User: My target is a NifU C-terminal domain-containing protein from Campylobacterota, of the NIF system for iron-sulfur cluster assembly.

Target sequence: MPFSDEDIYEAVKHHLPVVEEYIKSHGGGMNLLGVKDGNVFIQLIGTCHGCSMSLMTTKMVVERRLKELIHPNLNVINVETGQEGEIPQDLYRG

Starting minibinder, 64 residues: SVEELIKEAEELVKKIYRLDPKVGEEAGRAFNVFMENQGDKEDPMRIYVHMLKRVVAKLEAALQ

The predicted pose of the binder on its target:
């Protein structure tokens, strides 16, 4: 990965309007939680929250978009409500 | 223009490769994927050029 976690975070932040288009069209949203070792931690929110097929599809759309925009080896990790304690404490968060 | 940004990005990838061939190889692969999907779009290209400039700056600083 040639890009640092800071570079990835700032790039994701700049691309948020495009990345969120799919999510917002379905009545949802997302929070960018941070980046660690090329892993982009997000939290998906909205009316489709809790539907496993919808959440998986949404995460895959976000991940595909970010791979195309930034780097193919980047990963997206969705942090479900109540699992915030399981993410790295040293995420780059801006 | 997007054409000018593409030329700038290509030169930055070449420079990264000259500074550190391993990092340059990774950056080149990522740039090829980016170009296949986003290469005709000015806004994504502008952001990509900015990221490449930061990689160059870090590699140059490491050679001090």
């Amino acid at each position: 990965m040639p890009f640092s976690d800071e570079d990835i975070y700032e790039a994701v932040k700049h691309h948020l309007p495009v990345v969120e288009e799919y999510i917002k069209s379905h009545g949802g949203g997302m929070n960018l939680l941070g980046v660690k070792d090329g892993n982009v931690f997000i939290q998906l929110i909205g009316t489709c929250h809790g539907c496993s097929m919808s959440l998986m599809t949404t995460k895959m759309v976000v991940e595909r978009r970010l791979k195309e925009l930034i780097h193919p080896n980047l990963n997206v990790i969705n942090v479900e409500t109540g699992q915030e304690g399981e993410i790295p404490q040293d995420l780059y968060r801006g | 223009s997007v054409e000018e940004l593409i030329k700038e990005a290509e030169e930055l990838v070449k420079k990264i490769y000259r500074l550190d061939p391993k990092v340059g190889e990774e950056a080149g692969r990522a740039f090829n994927v980016f170009m296949e999907n986003q290469g005709d779009k000015e806004d994504p290209m502008r952001i990509y050029v900015h990221m490449l400039k930061r990689v160059v700056a870090k590699l140059e600083a490491a050679l001090q």

Where does the binder sit?

Model: Its second and third helices cover the target's N-terminal loop, Met1 to Ser4, the helical stretch from Glu6 to His15, and a helix and loop spanning Arg65 to Asn73. Every structure and effect described here comes from computational prediction, not measurement.

User: The binder's Ile47, in helix 3, rests against target His14 and His15. Is binding up, down or flat after changing isoleucine 47 to tyrosine?

Model: Predicted binding is sharply up, and this variant becomes the incumbent, the design that further substitutions build on. Tyr47 lies against target Ala11 and His14 and hydrogen bonds to the Glu10 backbone, while binder Asp43 gains a hydrogen bond to His14. The ring probably covers this helix well while placing its hydroxyl beside a partner.

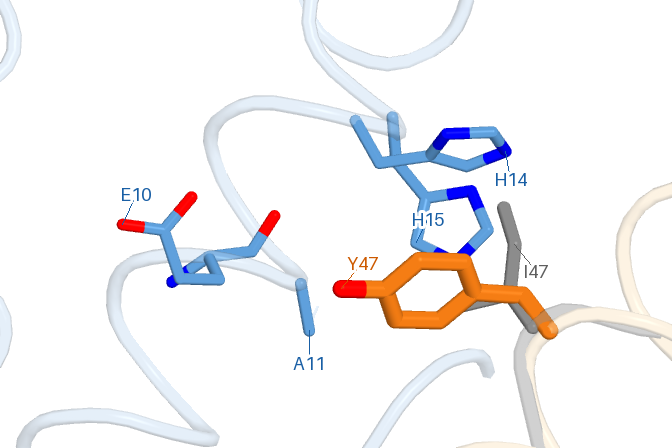
Isoleucine 47 to tyrosine, with the old side chain gray, the new one orange, and target Glu10, Ala11, His14 and His15 blue. Here and below, any dashes link polar atoms that lie close in one sampled model; a bond that most other predictions lack is treated as absent in the text.

User: One turn along, Met51 touches target Phe3 and Ile70. Could methionine 51 to asparagine cost the binder some grip?

Model: Yes, the predicted grip loosens greatly, and no reliable bound arrangement emerges. A short, polar amide is probably a poor match for this hydrophobic patch.

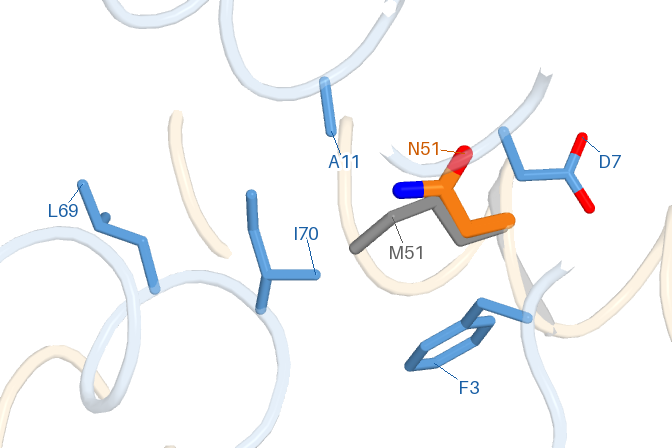
Methionine 51 to asparagine, overlaid on the incumbent's pose near target Phe3, Ala11 and Ile70.

User: Pro44, in helix 3, touches target Leu69. Does proline 44 to valine sacrifice binding strength?

Model: Yes, predicted strength falls, so proline stays. Val44 meets target His15 instead of Leu69, and binder Glu26 trades its bond to target Met1 for bonds to His71 and Asn73. Losing the Leu69 contact may matter, as may losing proline's backbone constraint.

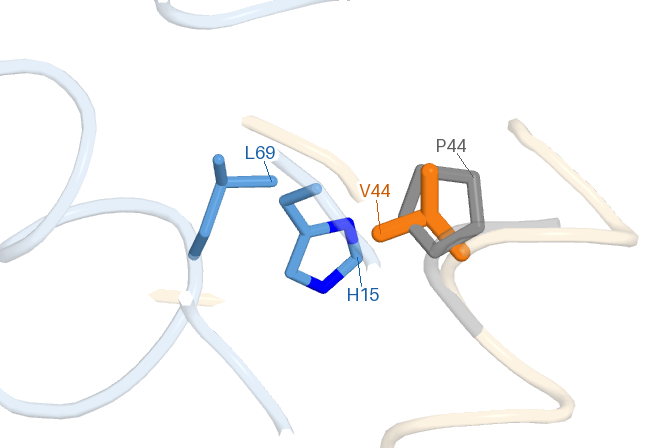
Proline 44 to valine, beside target His15 and Leu69.

User: Tyr47 touches target Ala11 and His14 and bonds to the Glu10 backbone. Estimate whether tyrosine 47 to phenylalanine improves, impairs or maintains binding.

Model: It is predicted to impair binding, so tyrosine remains. Phe47 touches all three target residues but cannot make the hydrogen bond. Since the side chains differ only by a hydroxyl, that bond probably supplies part of tyrosine's advantage.

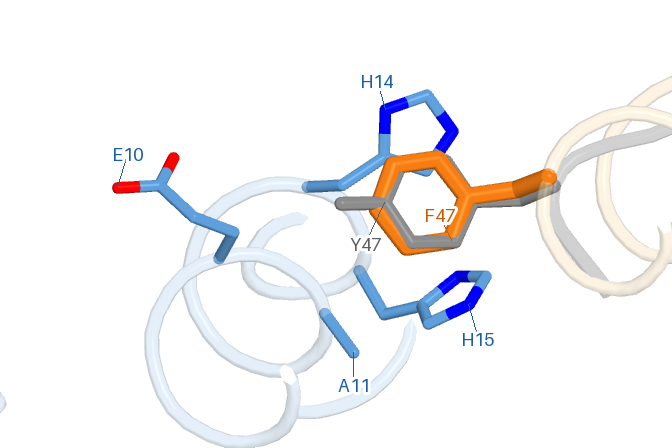
Tyrosine 47 to phenylalanine, beside target Glu10, Ala11, His14 and His15.

User: Neighbouring Tyr48 only grazes target Phe3, Leu69 and Ile70. Characterise the binding outcome of tyrosine 48 to phenylalanine.

Model: Modelled binding improves, making this the incumbent. Phe48 settles against target Phe3. In the binder's helix 2, Glu26 gains contacts with target Pro2 and His71, and Val33 with target Pro72. Here the surroundings are hydrophobic, so removing a hydroxyl plausibly lets the ring sit more comfortably.

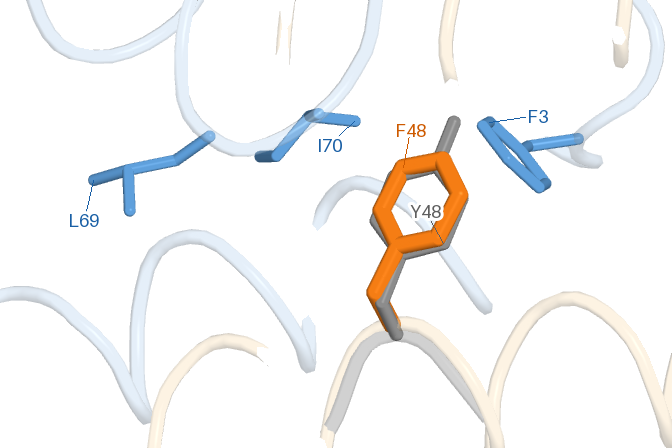
Tyrosine 48 to phenylalanine, among target Phe3, Leu69 and Ile70.

User: Arg29, in helix 2, hydrogen bonds to target Asn73. Predict the effect of arginine 29 to glutamine on complex formation.

Model: Complex formation is predicted to be essentially unaffected, and the incumbent stands. Gln29 leans on target Pro72 instead, suggesting that the hydrogen bond is dispensable or that the new contact offsets its loss.

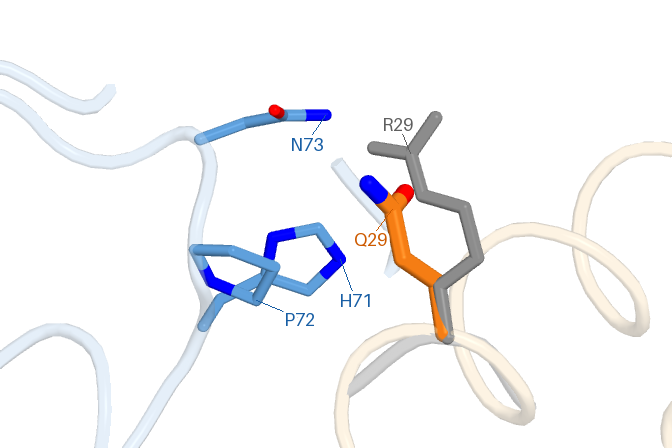
Arginine 29 to glutamine, beside target His71, Pro72 and Asn73.

User: In helix 2, Ala27 touches target Pro2 and Ala30 touches target His71, while in helix 3 Tyr47 spans target Glu10 to His15. Is binding up, down or flat with alanine 27 to tyrosine, alanine 30 to serine and tyrosine 47 to serine?

Model: Far down in the prediction, with no dependable placement of the binder. Crowding at 27 and losing the ring at 47 are both plausible causes, but this variant cannot separate the three substitutions.

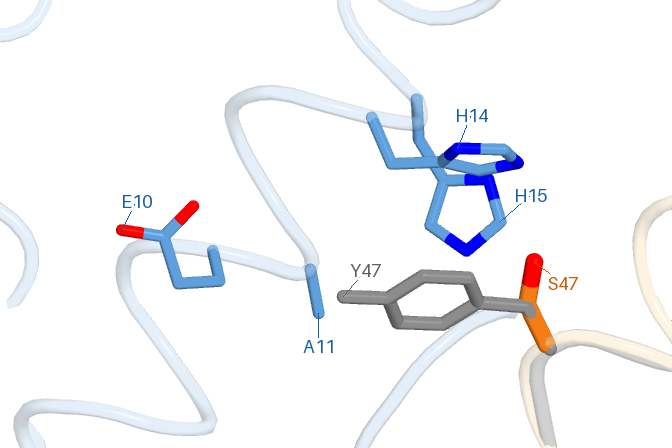
Tyrosine 47 to serine, overlaid on the incumbent's pose near target Glu10, Ala11, His14 and His15.

User: Could alanine 27 to tryptophan alone, at that contact with target Pro2, cost some grip?

Model: Yes, the computed grip loosens drastically, and the binding geometry becomes uncertain. Alanine probably allows helix 2 to approach the target's N-terminus closely, leaving no room for an indole ring.

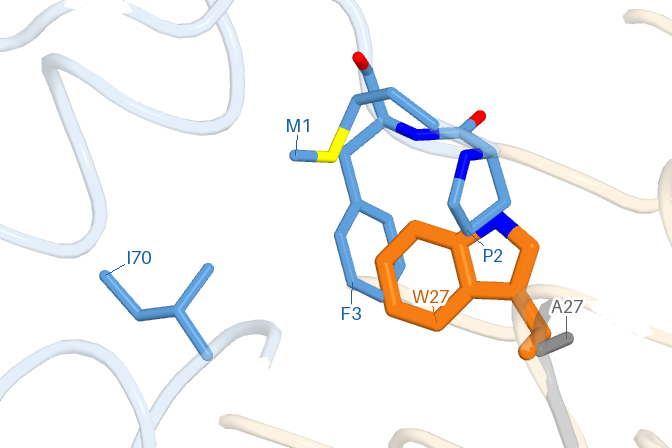
Alanine 27 to tryptophan, overlaid on the incumbent's pose near target Met1, Pro2, Phe3 and Ile70.

User: Returning to Pro44 and its contact with target Leu69, does proline 44 to phenylalanine sacrifice strength?

Model: No, predicted strength is preserved, though the incumbent keeps proline. Phe44 retains target Leu69 and reaches His15 and Val18, while binder Asp43 loses its bond to target His14. Set beside valine, this suggests that reaching Leu69 matters more than proline's rigidity.

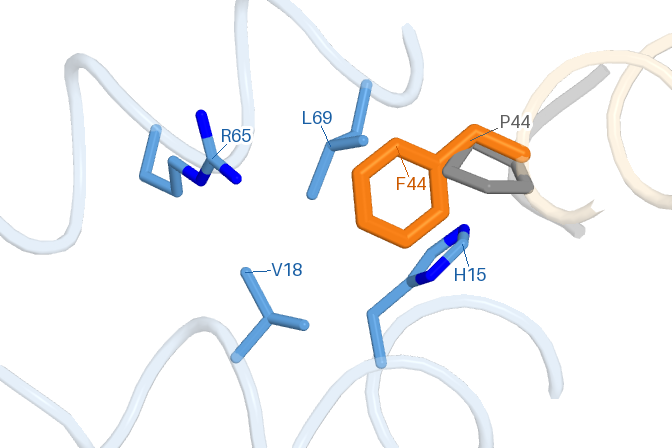
Proline 44 to phenylalanine, among target His15, Val18, Arg65 and Leu69.

User: Phe34, in helix 2, touches target Leu69. Tyr47 bonds to target Glu10, and Met51 now meets target Phe3, Asp7 and Ala11. Estimate the effect of phenylalanine 34 to glutamate, tyrosine 47 to glutamine and methionine 51 to isoleucine.

Model: They are expected to impair binding severely, and no credible complex emerges. Removing two rings, putting charge beside a leucine and adding a branch at 51 could each disturb packing, so the blame remains unassigned.

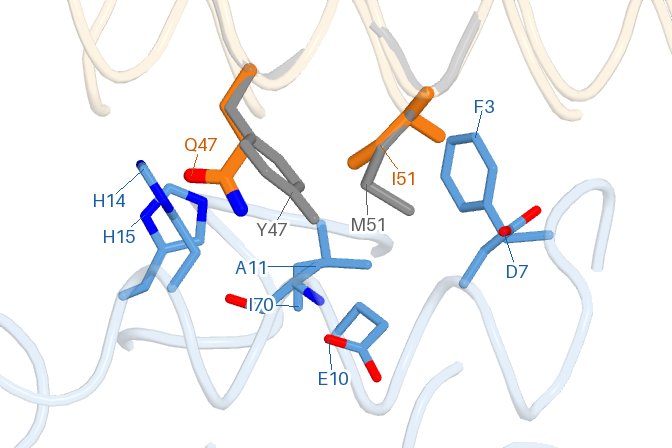
Tyrosine 47 to glutamine and methionine 51 to isoleucine, overlaid on the incumbent's pose near target Phe3, Ala11 and His14.

User: Asp43, in helix 3, hydrogen bonds to target His14. Characterise the outcome of aspartate 43 to glutamate.

Model: Predicted binding is about unchanged, and aspartate stays. Glu43 makes the same bond, so the position apparently accommodates either length of acidic side chain.

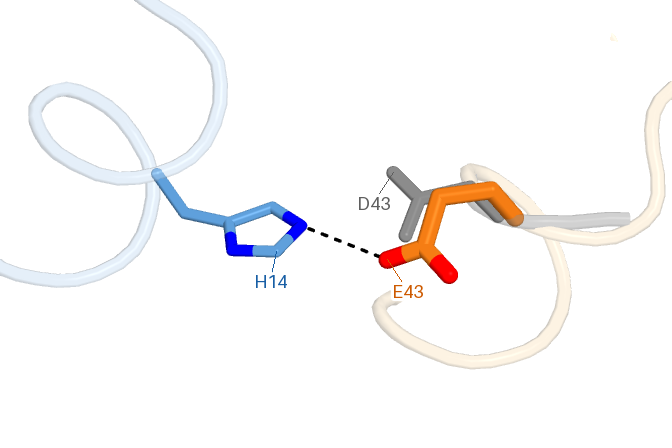
Aspartate 43 to glutamate, beside target His14.

User: Gln38, in helix 2, rests on target Leu69. Predict how glutamine 38 to phenylalanine affects complex formation.

Model: It is predicted to make little difference and is not carried forward. Phe38 touches target Val18 and Glu68 as well as Leu69. The contacts do not explain why this wider coverage brings no gain.

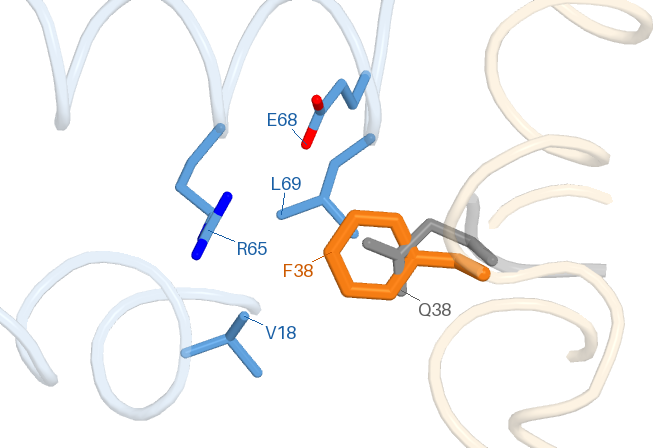
Glutamine 38 to phenylalanine, among target Val18, Arg65, Glu68 and Leu69.

User: Binder Ala27, Ala30 and Pro44 touch target Pro2, His71 and Leu69, respectively. Up, down or flat after alanine 27 to serine, alanine 30 to tryptophan and proline 44 to tyrosine?

Model: Computed binding is steeply down, without a trustworthy pose. Tryptophan may be too bulky for the space beside target His71, although none of these substitutions is tested alone.

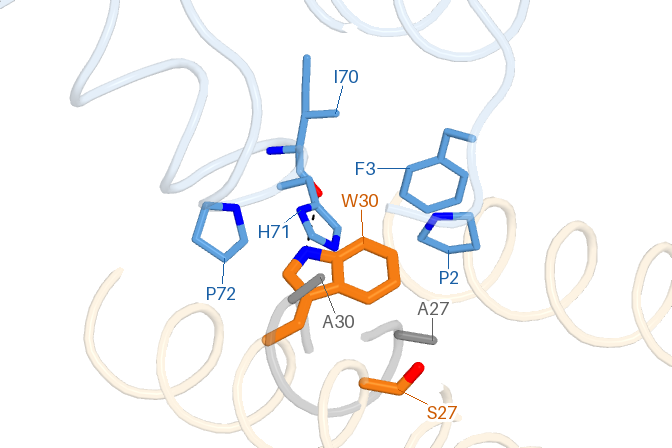
Alanine 30 to tryptophan and alanine 27 to serine, with target Pro2, Phe3, His71 and Pro72.

User: Val33, in helix 2, touches target Pro72. Tyr47 bonds to target Glu10, and Met51 meets target Phe3, Asp7 and Ala11. Could valine 33 to aspartate, tyrosine 47 to histidine and methionine 51 to leucine cost some grip?

Model: Yes, the modelled grip is much looser. All three keep their packing partners, but His47 lacks the Glu10 bond, and helix 2 loses contacts with target Pro2 and His71. The missing bond, the new charge or the altered shape at 51 might each contribute.

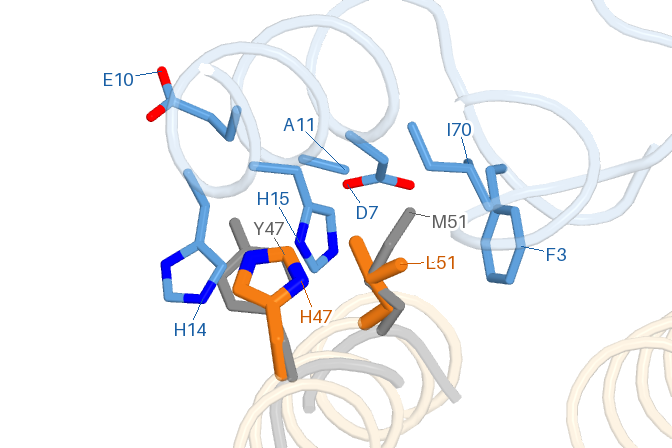
Tyrosine 47 to histidine and methionine 51 to leucine, near target Phe3, Asp7, Glu10, Ala11 and His14.

User: Arg29 bonds to target Asn73, and Phe34 touches target Leu69. Lys58, in helix 3, hydrogen bonds to target Ser4 and forms a salt bridge with Asp7. Does combining arginine 29 to glutamine, phenylalanine 34 to leucine and lysine 58 to arginine sacrifice strength?

Model: No, predicted strength improves, and all three enter the incumbent. Gln29 only brushes the target, while Leu34 keeps the Leu69 contact. Arg58 retains the salt bridge and bonds to the target's Pro2 backbone. Binder Leu52 also gains contact with target Phe3, and binder Arg54 pairs with target Glu6. The helices may seat better, but no single substitution can take the credit.

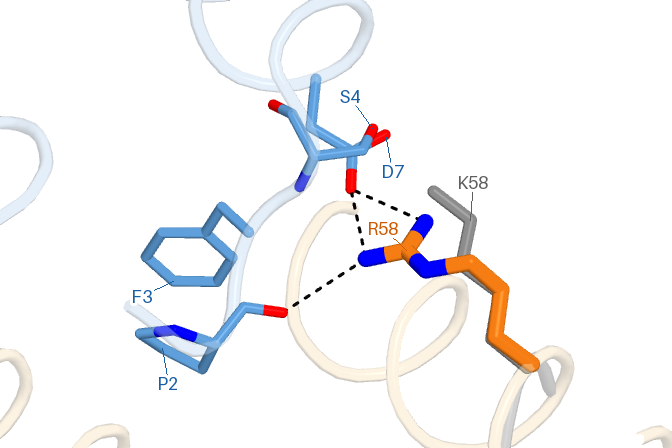
Lysine 58 to arginine, beside target Pro2, Phe3, Ser4 and Asp7.

User: With Arg58 now engaging target Pro2 and Asp7, estimate whether arginine 58 to lysine improves, impairs or maintains binding.

Model: It is expected to maintain binding, and the incumbent keeps arginine. Lys58 returns to target Ser4 and still pairs with Asp7, so either positive residue seems adequate. Because Gln29 alone is also neutral, the preceding gain may come from Leu34, by itself or in combination.

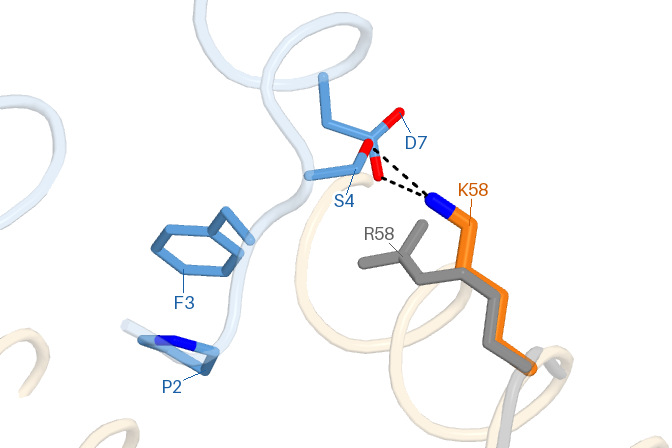
Arginine 58 to lysine, beside target Pro2, Phe3, Ser4 and Asp7.

User: Glu26, in helix 2, contacts target Met1, Pro2 and His71. Asp43 bonds to target His14, and Met51 lies against target Phe3, Asp7 and Ala11. Predict the outcome of glutamate 26 to glutamine, aspartate 43 to glutamate and methionine 51 to lysine.

Model: Complex formation is predicted to be strongly disfavoured, with no well-defined docking. Glu43 is tolerated alone, which points toward the other two substitutions. Burying lysine's charge beside target Phe3 seems the likelier problem, consistent with the result for asparagine at 51.

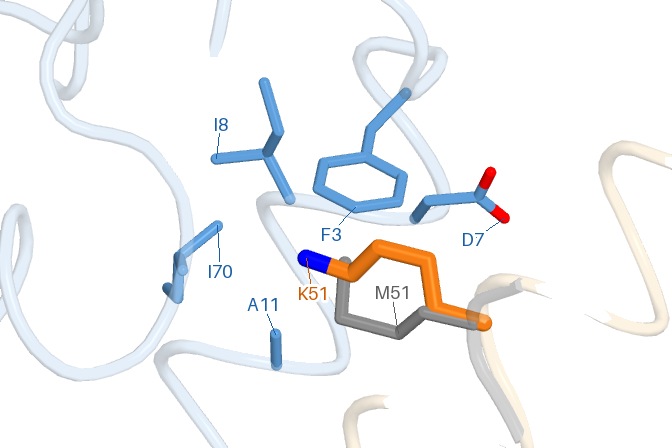
Methionine 51 to lysine, overlaid on the incumbent's pose near target Phe3, Asp7, Ala11 and Ile70.

User: Val55, in helix 3, touches target Pro2 and Phe3. Is binding up, down or flat after valine 55 to alanine?

Model: Predicted binding is flat, and valine stays. Ala55 touches only Pro2, and binder Glu26 loses some packing against the target's N-terminus. Binder Phe48, Met51 and Leu52 may already cover target Phe3 sufficiently.

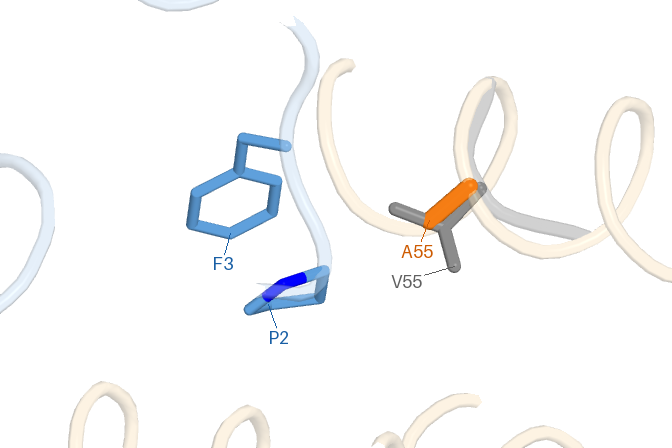
Valine 55 to alanine, beside target Pro2 and Phe3.

User: Gln38 still rests on target Leu69. Could glutamine 38 to leucine cost some grip?

Model: No, the predicted grip stays about as before, and the incumbent stands. Leu38 makes no consistent target contact, and binder Leu34 also loses touch with Leu69. Given the similar result with phenylalanine, position 38 probably contributes little.

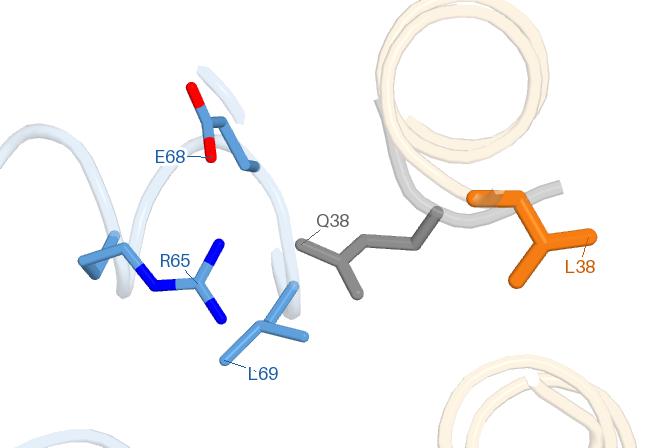
Glutamine 38 to leucine, near target Arg65, Glu68 and Leu69.

User: Which design is best overall?

Model: The incumbent carrying arginine 29 to glutamine, phenylalanine 34 to leucine, isoleucine 47 to tyrosine, tyrosine 48 to phenylalanine and lysine 58 to arginine. It is predicted to bind far better than the start, with a confidently modelled interface.

Final sequence: SVEELIKEAEELVKKIYRLDPKVGEEAGQAFNVLMENQGDKEDPMRYFVHMLKRVVARLEAALQ

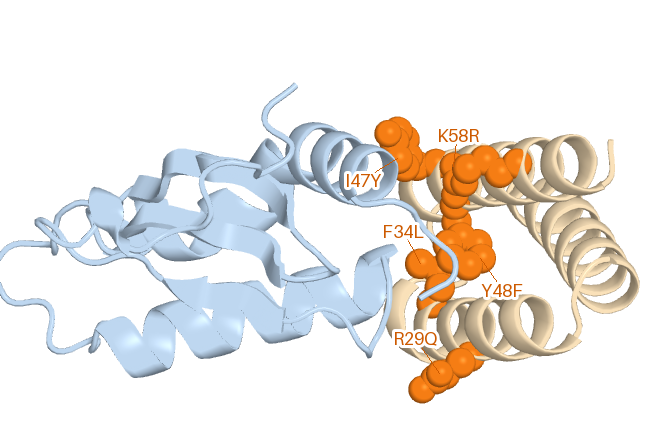
The final complex, with the target pale blue, the binder pale orange and side chains that differ from the start as orange spheres.

User: What does this target want from a binder?

Model: The predictions favour a hydrophobic centre with well-placed polar groups around it. On binder helix 3, that means tyrosine at 47, whose hydroxyl reaches the target's Glu10 backbone, and phenylalanine at 48 and methionine at 51 against target Phe3. On helix 2, they favour alanine at 27 beside target Pro2 and, less certainly, a small residue at 30 and leucine at 34.

Around that centre, they accept either acidic residue at 43 for target His14, lysine or arginine at 58 for target Asp7, and proline or phenylalanine at 44 for target Leu69. Positions 29, 38 and 55 tolerate the alternatives tried.

They argue against bulk at 27, valine at 44, removing the hydroxyl at 47, and polar or probably charged side chains at 51. Extra contacts at 38 or 44 do not by themselves improve predicted binding.